Q: The target is translation initiation factor 2 subunit beta from an unclassified Klosneuvirinae virus, possibly just one domain of it.

Target sequence: MPYDIETLVERFHTLFLVTTGGKKVGKSKAVIKTPDIQIQNRKMQINNFTAVCASIHRDPEHLSTFMASELQKETSISANGTLVIHGTYKKSDIEGKIIKYVLEFVQCKMCKQHDTKIEKENRITYINCNKCFSRNAL

Starting minibinder: NNLSPKEIDKNIRELLKEGRIILPYLIKEDSERSLFIARNLRFRMKYLEKMAPDPELLREVKEFRRRIEEFMN

A: Every structure and outcome here comes from computational prediction, and no binding has been measured.

Q: Is mutating binder asparagine 11 to glutamine something I'd regret ordering?

A: Probably; predicted binding gets worse. In the parent, Asn11 on the first helix lies against target Leu15 and Thr19 and hydrogen bonds to Thr19. The candidate has no reliable pose, so its contacts are unknown. Glutamine keeps the amide but adds a carbon, perhaps overshooting that bond.

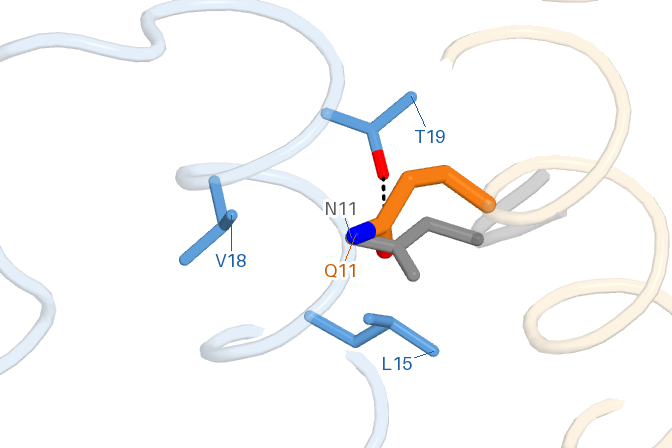
Asparagine 11 to glutamine near target Leu15, Val18 and Thr19, with the old side chain gray, the new one orange and target residues blue. Dashes in these pictures mark polar contacts in a single prediction; some don't hold up in repeat predictions, and the text doesn't count them.

Q: Does methionine 45 to glutamate improve binding?

A: No, it is predicted to weaken it. Met45, on the binder's second helix, rests on target Phe12, and with glutamate the complex becomes uncertain. A charge is probably a poor substitute for a greasy side chain beside that ring.

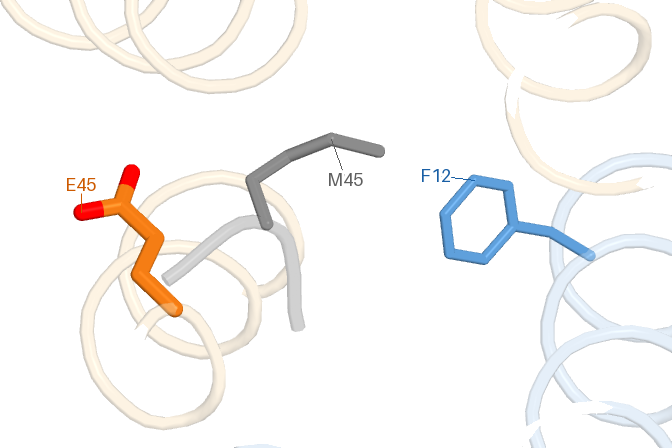
Methionine 45 to glutamate beside target Phe12, overlaid on the parent's pose.

Q: What happens if we go with leucine 3 to tryptophan and isoleucine 8 to glutamine?

A: Predicted binding is roughly unchanged, so the parent stays. Binder Leu3, in the opening loop, touches target Thr19; tryptophan instead contacts Val18 and hydrogen bonds to its backbone. Binder Ile8 only grazes Thr19, while glutamine bonds to its backbone. However, binder Asn11 loses its Thr19 bond and its contact with target Leu15, and binder Tyr25 leaves target Tyr3. The gains and losses may cancel.

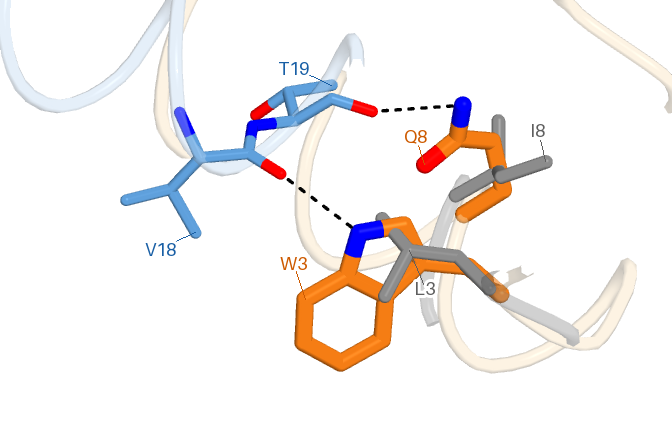
Leucine 3 to tryptophan and isoleucine 8 to glutamine near target Val18 and Thr19.

Q: Would I regret ordering asparagine 40 to aspartate with leucine 41 to glycine?

A: Probably; the model expects weaker binding and cannot place the binder with confidence. In the parent, Asn40 touches target Phe133 and bonds to its backbone, while Leu41 covers target Phe12. Glycine removes a hydrophobic side chain and tends to loosen helices, but this candidate cannot separate the two mutations.

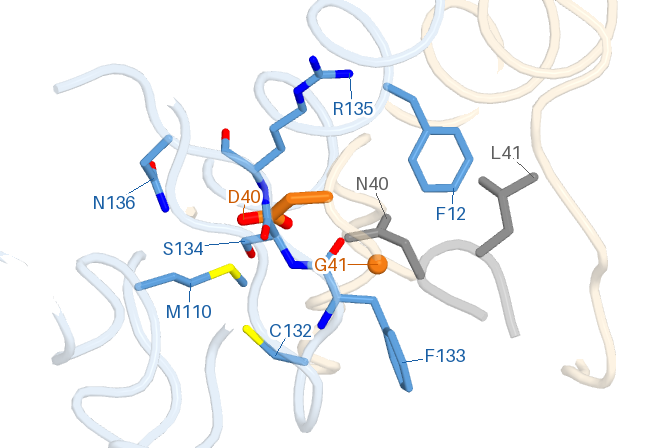
Asparagine 40 to aspartate and leucine 41 to glycine, with target residues including Phe12 and Phe133.

Q: Does glutamate 18 to proline, together with methionine 51 to phenylalanine, improve binding?

A: No, computed binding is worse, with no dependable pose. Binder Glu18 forms a salt bridge with target Arg11, and binder Met51 leans on target Thr19 and Thr20. Proline removes the charge and may kink the first helix, while phenylalanine is bulkier and stiffer than methionine. Either could be responsible.

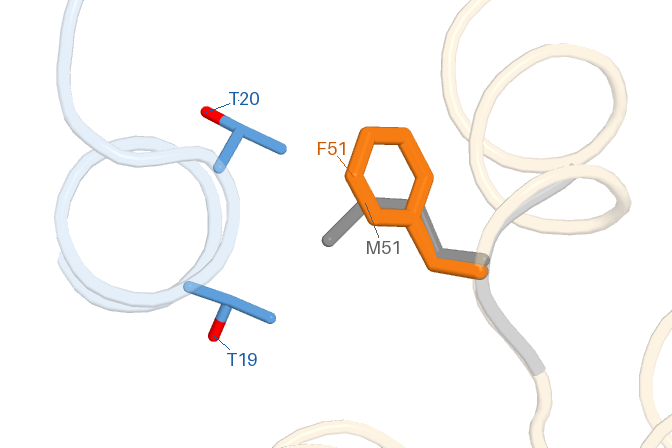
Methionine 51 to phenylalanine beside target Thr19 and Thr20.

Q: What happens to binding with lysine 46 to valine?

A: It improves greatly in the prediction, and this candidate becomes the parent. Lys46, on the second helix, has no lasting target contact, whereas valine meets target Ile99. The binder also shifts: its Asn40 now hydrogen bonds to target Thr34, and its Asn2 touches target Lys112 and bonds to the Met110 backbone. A compact hydrophobic group facing Ile99 plausibly favors this new seating.

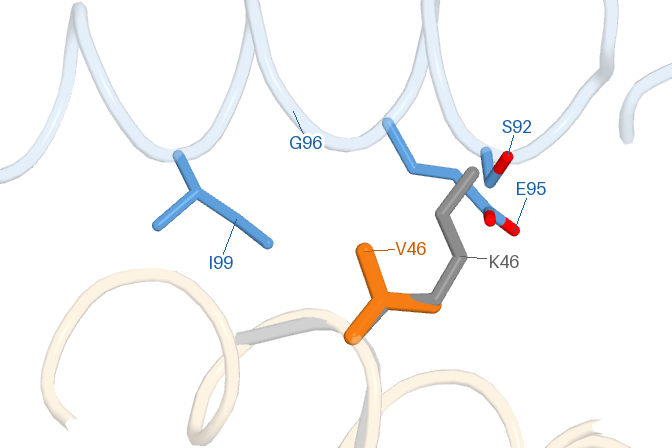
Lysine 46 to valine near target Ser92, Glu95, Gly96 and Ile99.

Q: Is asparagine 40 to proline plus methionine 45 to isoleucine an order I'd regret?

A: Very likely; predicted binding falls sharply and the pose is unresolved. Binder Asn40 supplies the bond to target Thr34, and binder Met45 contacts target Phe12. Proline cannot make that side-chain bond and disrupts helices, and branched isoleucine may fit differently from methionine. Their individual costs are unknown.

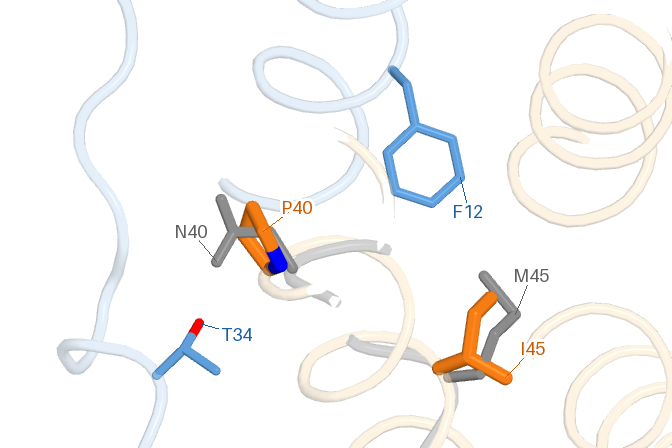
Asparagine 40 to proline and methionine 45 to isoleucine near target Thr34 and Phe12.

Q: Do asparagine 1 to serine and glutamate 32 to lysine improve binding?

A: Yes, by prediction, and both carry forward. At the binder's tip, Asn1 brushes target Gly22 and Cys111, and serine brushes Met110, Cys111 and Lys112. Binder position 32 has no steady contact with either side chain, and binder Asn2 loses its bond to Met110. These contacts don't explain the gain, and neither mutation can take the credit alone.

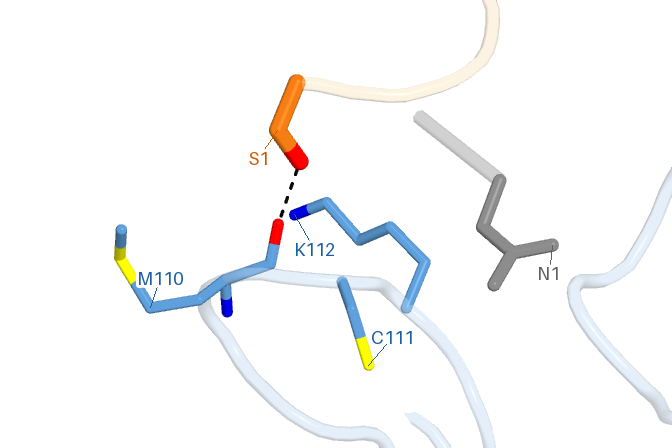
Asparagine 1 to serine near target Met110, Cys111 and Lys112.

Q: What if we go with glutamate 14 to glutamine?

A: Predicted binding stays about level, and the parent is kept. Both side chains lie against target Leu15 from the binder's first helix, which suggests that this contact doesn't need the charge.

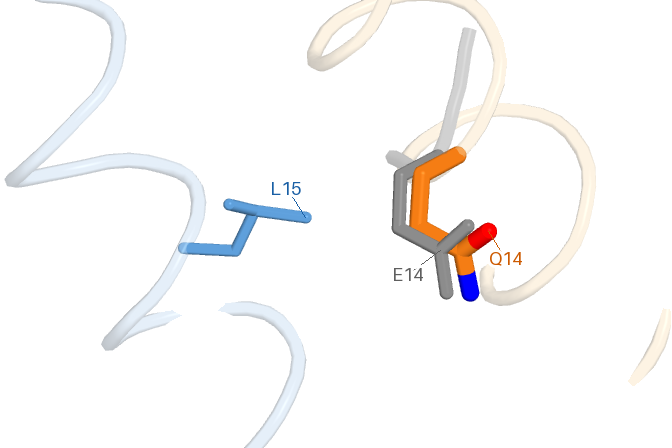
Glutamate 14 to glutamine beside target Leu15.

Q: Would I regret changing the binder's leucine 15 to aspartate?

A: Probably; modelled binding is far worse, without a credible pose. This leucine nestles among target Phe12, Leu15, Phe16 and Thr19. Aspartate would put a short, charged group in a largely hydrophobic patch, where giving up its water is likely costly.

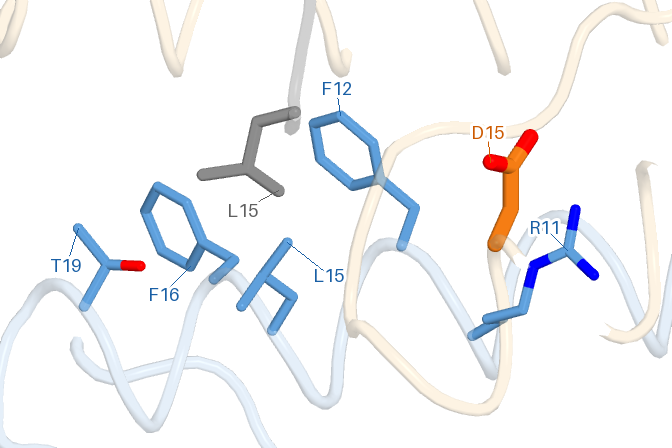
Binder leucine 15 to aspartate among target Arg11, Phe12, Leu15, Phe16 and Thr19.

Q: Does lysine 50 to arginine improve binding?

A: No, it's roughly neutral in the prediction and isn't adopted. Binder Lys50 lies across target Gly96 and Ile99, and arginine retains only the Ile99 contact. Both have long carbon stems, which may be what this site uses.

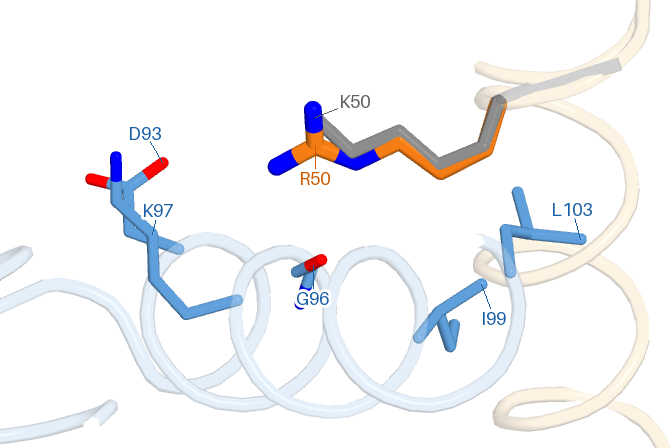
Lysine 50 to arginine near target residues including Gly96, Ile99 and Leu103.

Q: What happens with binder leucine 15 to glutamate and leucine 48 to tyrosine?

A: Predicted binding gets much weaker. Glutamate still touches target Leu15 and Phe16 and bonds to the Phe16 backbone, but gives up Phe12 and Thr19. Binder Leu48 sits against Phe16, which tyrosine hardly reaches. Binder Leu3 and Asn11 lose their grip too, and new contacts from binder Tyr25 to target Tyr3 and binder Arg44 to the target Phe12 backbone don't compensate. The result fits the aspartate candidate, though tyrosine may share the blame.

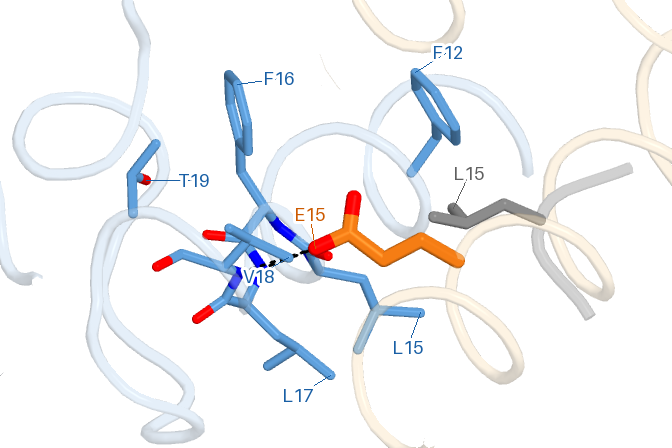
Binder leucine 15 to glutamate near target residues including Phe12, Leu15, Phe16 and Thr19.

Q: Is phenylalanine 43 to tryptophan something I'd regret ordering?

A: Very likely; computed binding is much worse. Binder Phe43 fits among target Ile32, Thr34, Pro35, Glu95 and Ile99. With tryptophan the binder shifts, and the ring lands on target Phe133, Ser134 and Arg135, bonding to the Phe133 backbone. Binder Phe36 and Tyr47 find new contacts, but Arg39 and Asn40 leave target Thr34, and Arg42 loses its salt bridge with target Glu95. The larger ring probably doesn't fit the phenylalanine's site.

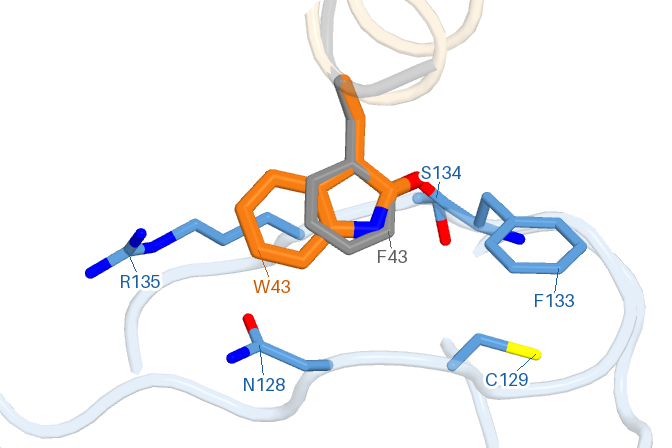
Phenylalanine 43 to tryptophan with target Asn128, Cys129, Phe133, Ser134 and Arg135.

Q: Does isoleucine 21 to valine improve binding?

A: No, predicted binding is about the same, so the parent stands. Valine is one carbon smaller but keeps the contact with target Leu8, and binder Glu18 gains a touch on target Phe12 and a bond to its backbone. Either branched hydrophobic residue seems adequate.

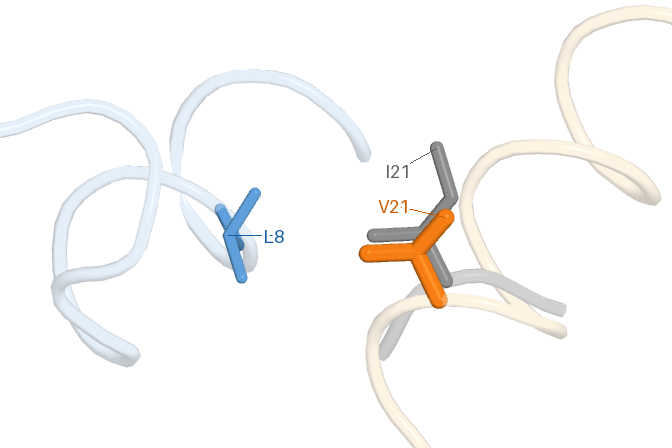
Isoleucine 21 to valine beside target Leu8.

Q: What happens if we choose asparagine 40 to isoleucine and arginine 44 to alanine?

A: Predicted binding drops steeply, and no trustworthy pose emerges. Binder Asn40 bonds to target Thr34, while binder Arg44 stretches along target Phe12, His13 and Phe16 and bonds to His13. Neither new side chain can hydrogen bond, and alanine has little reach. Both losses could matter.

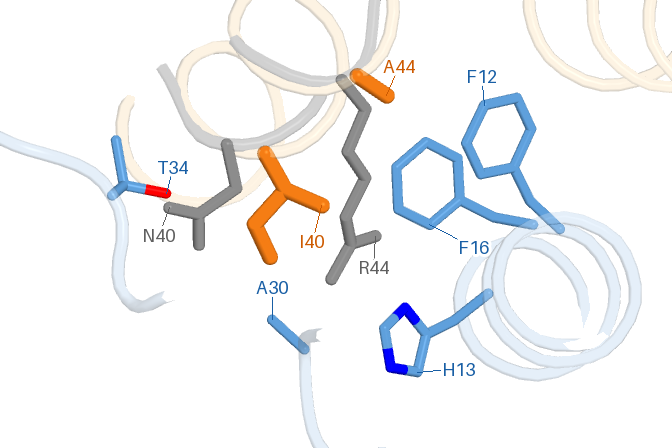
Arginine 44 to alanine and asparagine 40 to isoleucine near target Phe12, His13, Phe16 and Thr34.

Q: Would I regret ordering lysine 50 to serine?

A: Probably; binding is expected to weaken. Where binder Lys50 covers target Gly96 and Ile99, serine merely skims Ile99 and Leu103. Since arginine is tolerated, length may matter here, although serine also removes the positive charge.

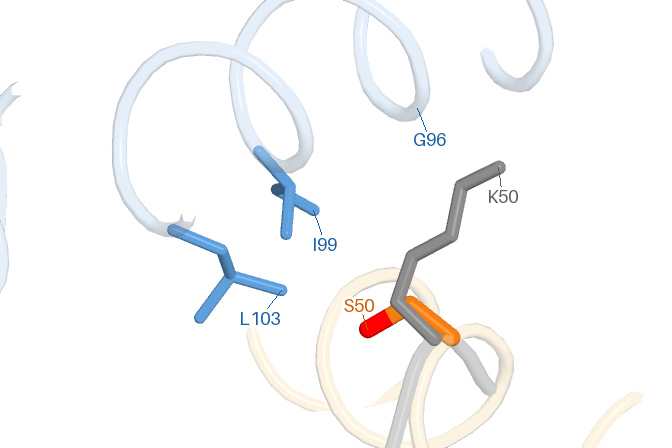
Lysine 50 to serine near target Gly96, Ile99 and Leu103.

Q: Does leucine 41 to aspartate improve binding?

A: No, it makes predicted binding far worse and leaves the pose in doubt. Binder Leu41 presses on target Phe12, and a carboxylate is probably ill suited to covering that ring. The earlier candidate with glycine here also fares poorly, consistent with a need for hydrophobic bulk.

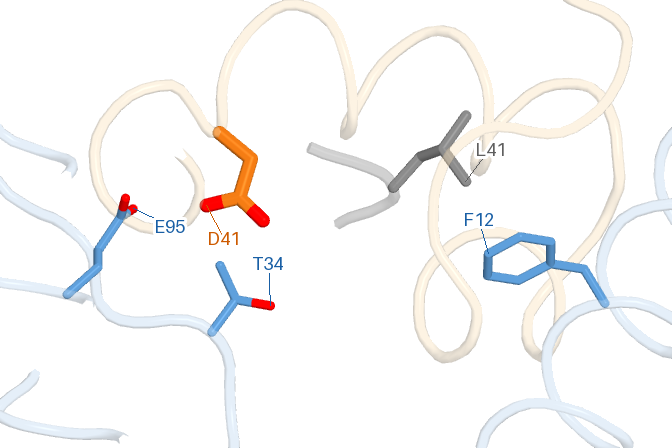
Leucine 41 to aspartate near target Phe12, Thr34 and Glu95.

Q: What happens with asparagine 40 to aspartate by itself?

A: Predicted binding improves, making this the new parent. Binder Asn40 bonds to target Thr34, whereas aspartate bonds to both Thr34 and His13. Binder Arg44 leaves His13 to bond with target Thr34 and the Ile32 backbone, and binder Asn2 regains its Met110 bond. A carboxylate accepts hydrogen bonds well and may organize this network. That casts suspicion on glycine in the earlier pairing, though that parent had a different pose.

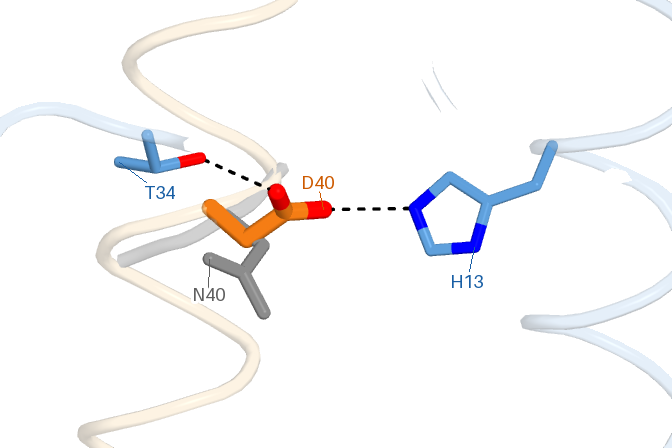
Asparagine 40 to aspartate beside target His13 and Thr34.

Q: Is asparagine 2 to threonine one I'd regret?

A: Not really; predicted binding is essentially unchanged, and the parent stays. Binder Asn2 touches target Lys112 and bonds to the Met110 backbone. Threonine touches Cys111 and Lys112 without that bond, suggesting it is dispensable.

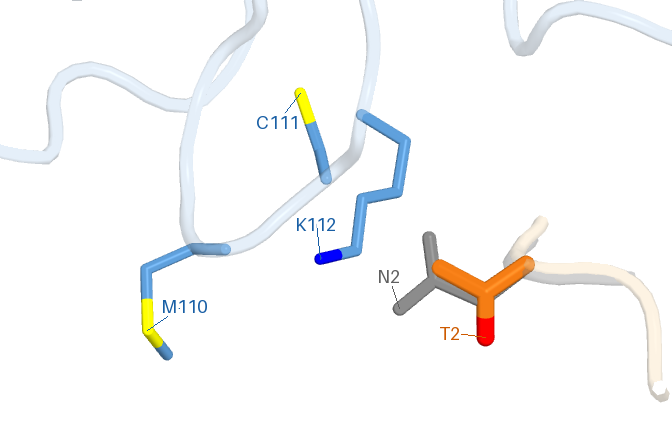
Asparagine 2 to threonine near target Met110, Cys111 and Lys112.

Q: Which design comes out best overall?

A: The one carrying asparagine 1 to serine, glutamate 32 to lysine, asparagine 40 to aspartate and lysine 46 to valine. It is predicted to bind far better than the starting design, with a confidently modelled interface.

Final sequence: SNLSPKEIDKNIRELLKEGRIILPYLIKEDSKRSLFIARDLRFRMVYLEKMAPDPELLREVKEFRRRIEEFMN

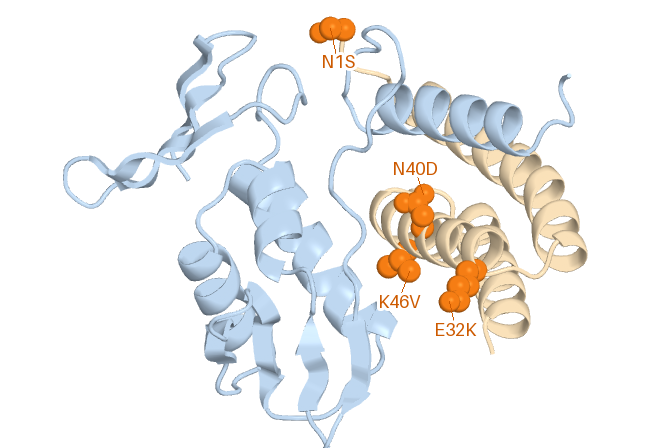
The final complex, with the target pale blue, the binder pale orange and side chains that differ from the start as orange spheres.

Q: What does this target want from a binder?

A: The predictions favor hydrophobic cover for target Phe12 and Phe16, supplied by binder Leu15, Leu41, Met45 and Leu48. At a second patch around target Ile99, they favor valine at binder position 46, phenylalanine at 43 and a long side chain, lysine or arginine, at 50.

Between the patches, they favor binder Asp40 and Arg44, bonding to target His13, Thr34 and the Ile32 backbone. Asparagine is preferred to glutamine at binder position 11, facing target Thr19. The best design also keeps salt bridges from binder Glu18, Arg33 and Arg42 to target Arg11, Glu6 and Glu95 respectively, though none is tested alone. Binder positions 2, 14 and 21 tolerate conservative swaps.

The predictions argue against acidic residues at binder positions 15, 41 and 45, tryptophan at 43 and serine at 50. Proline or glycine in the helices also looks risky, although that evidence comes only from paired mutations.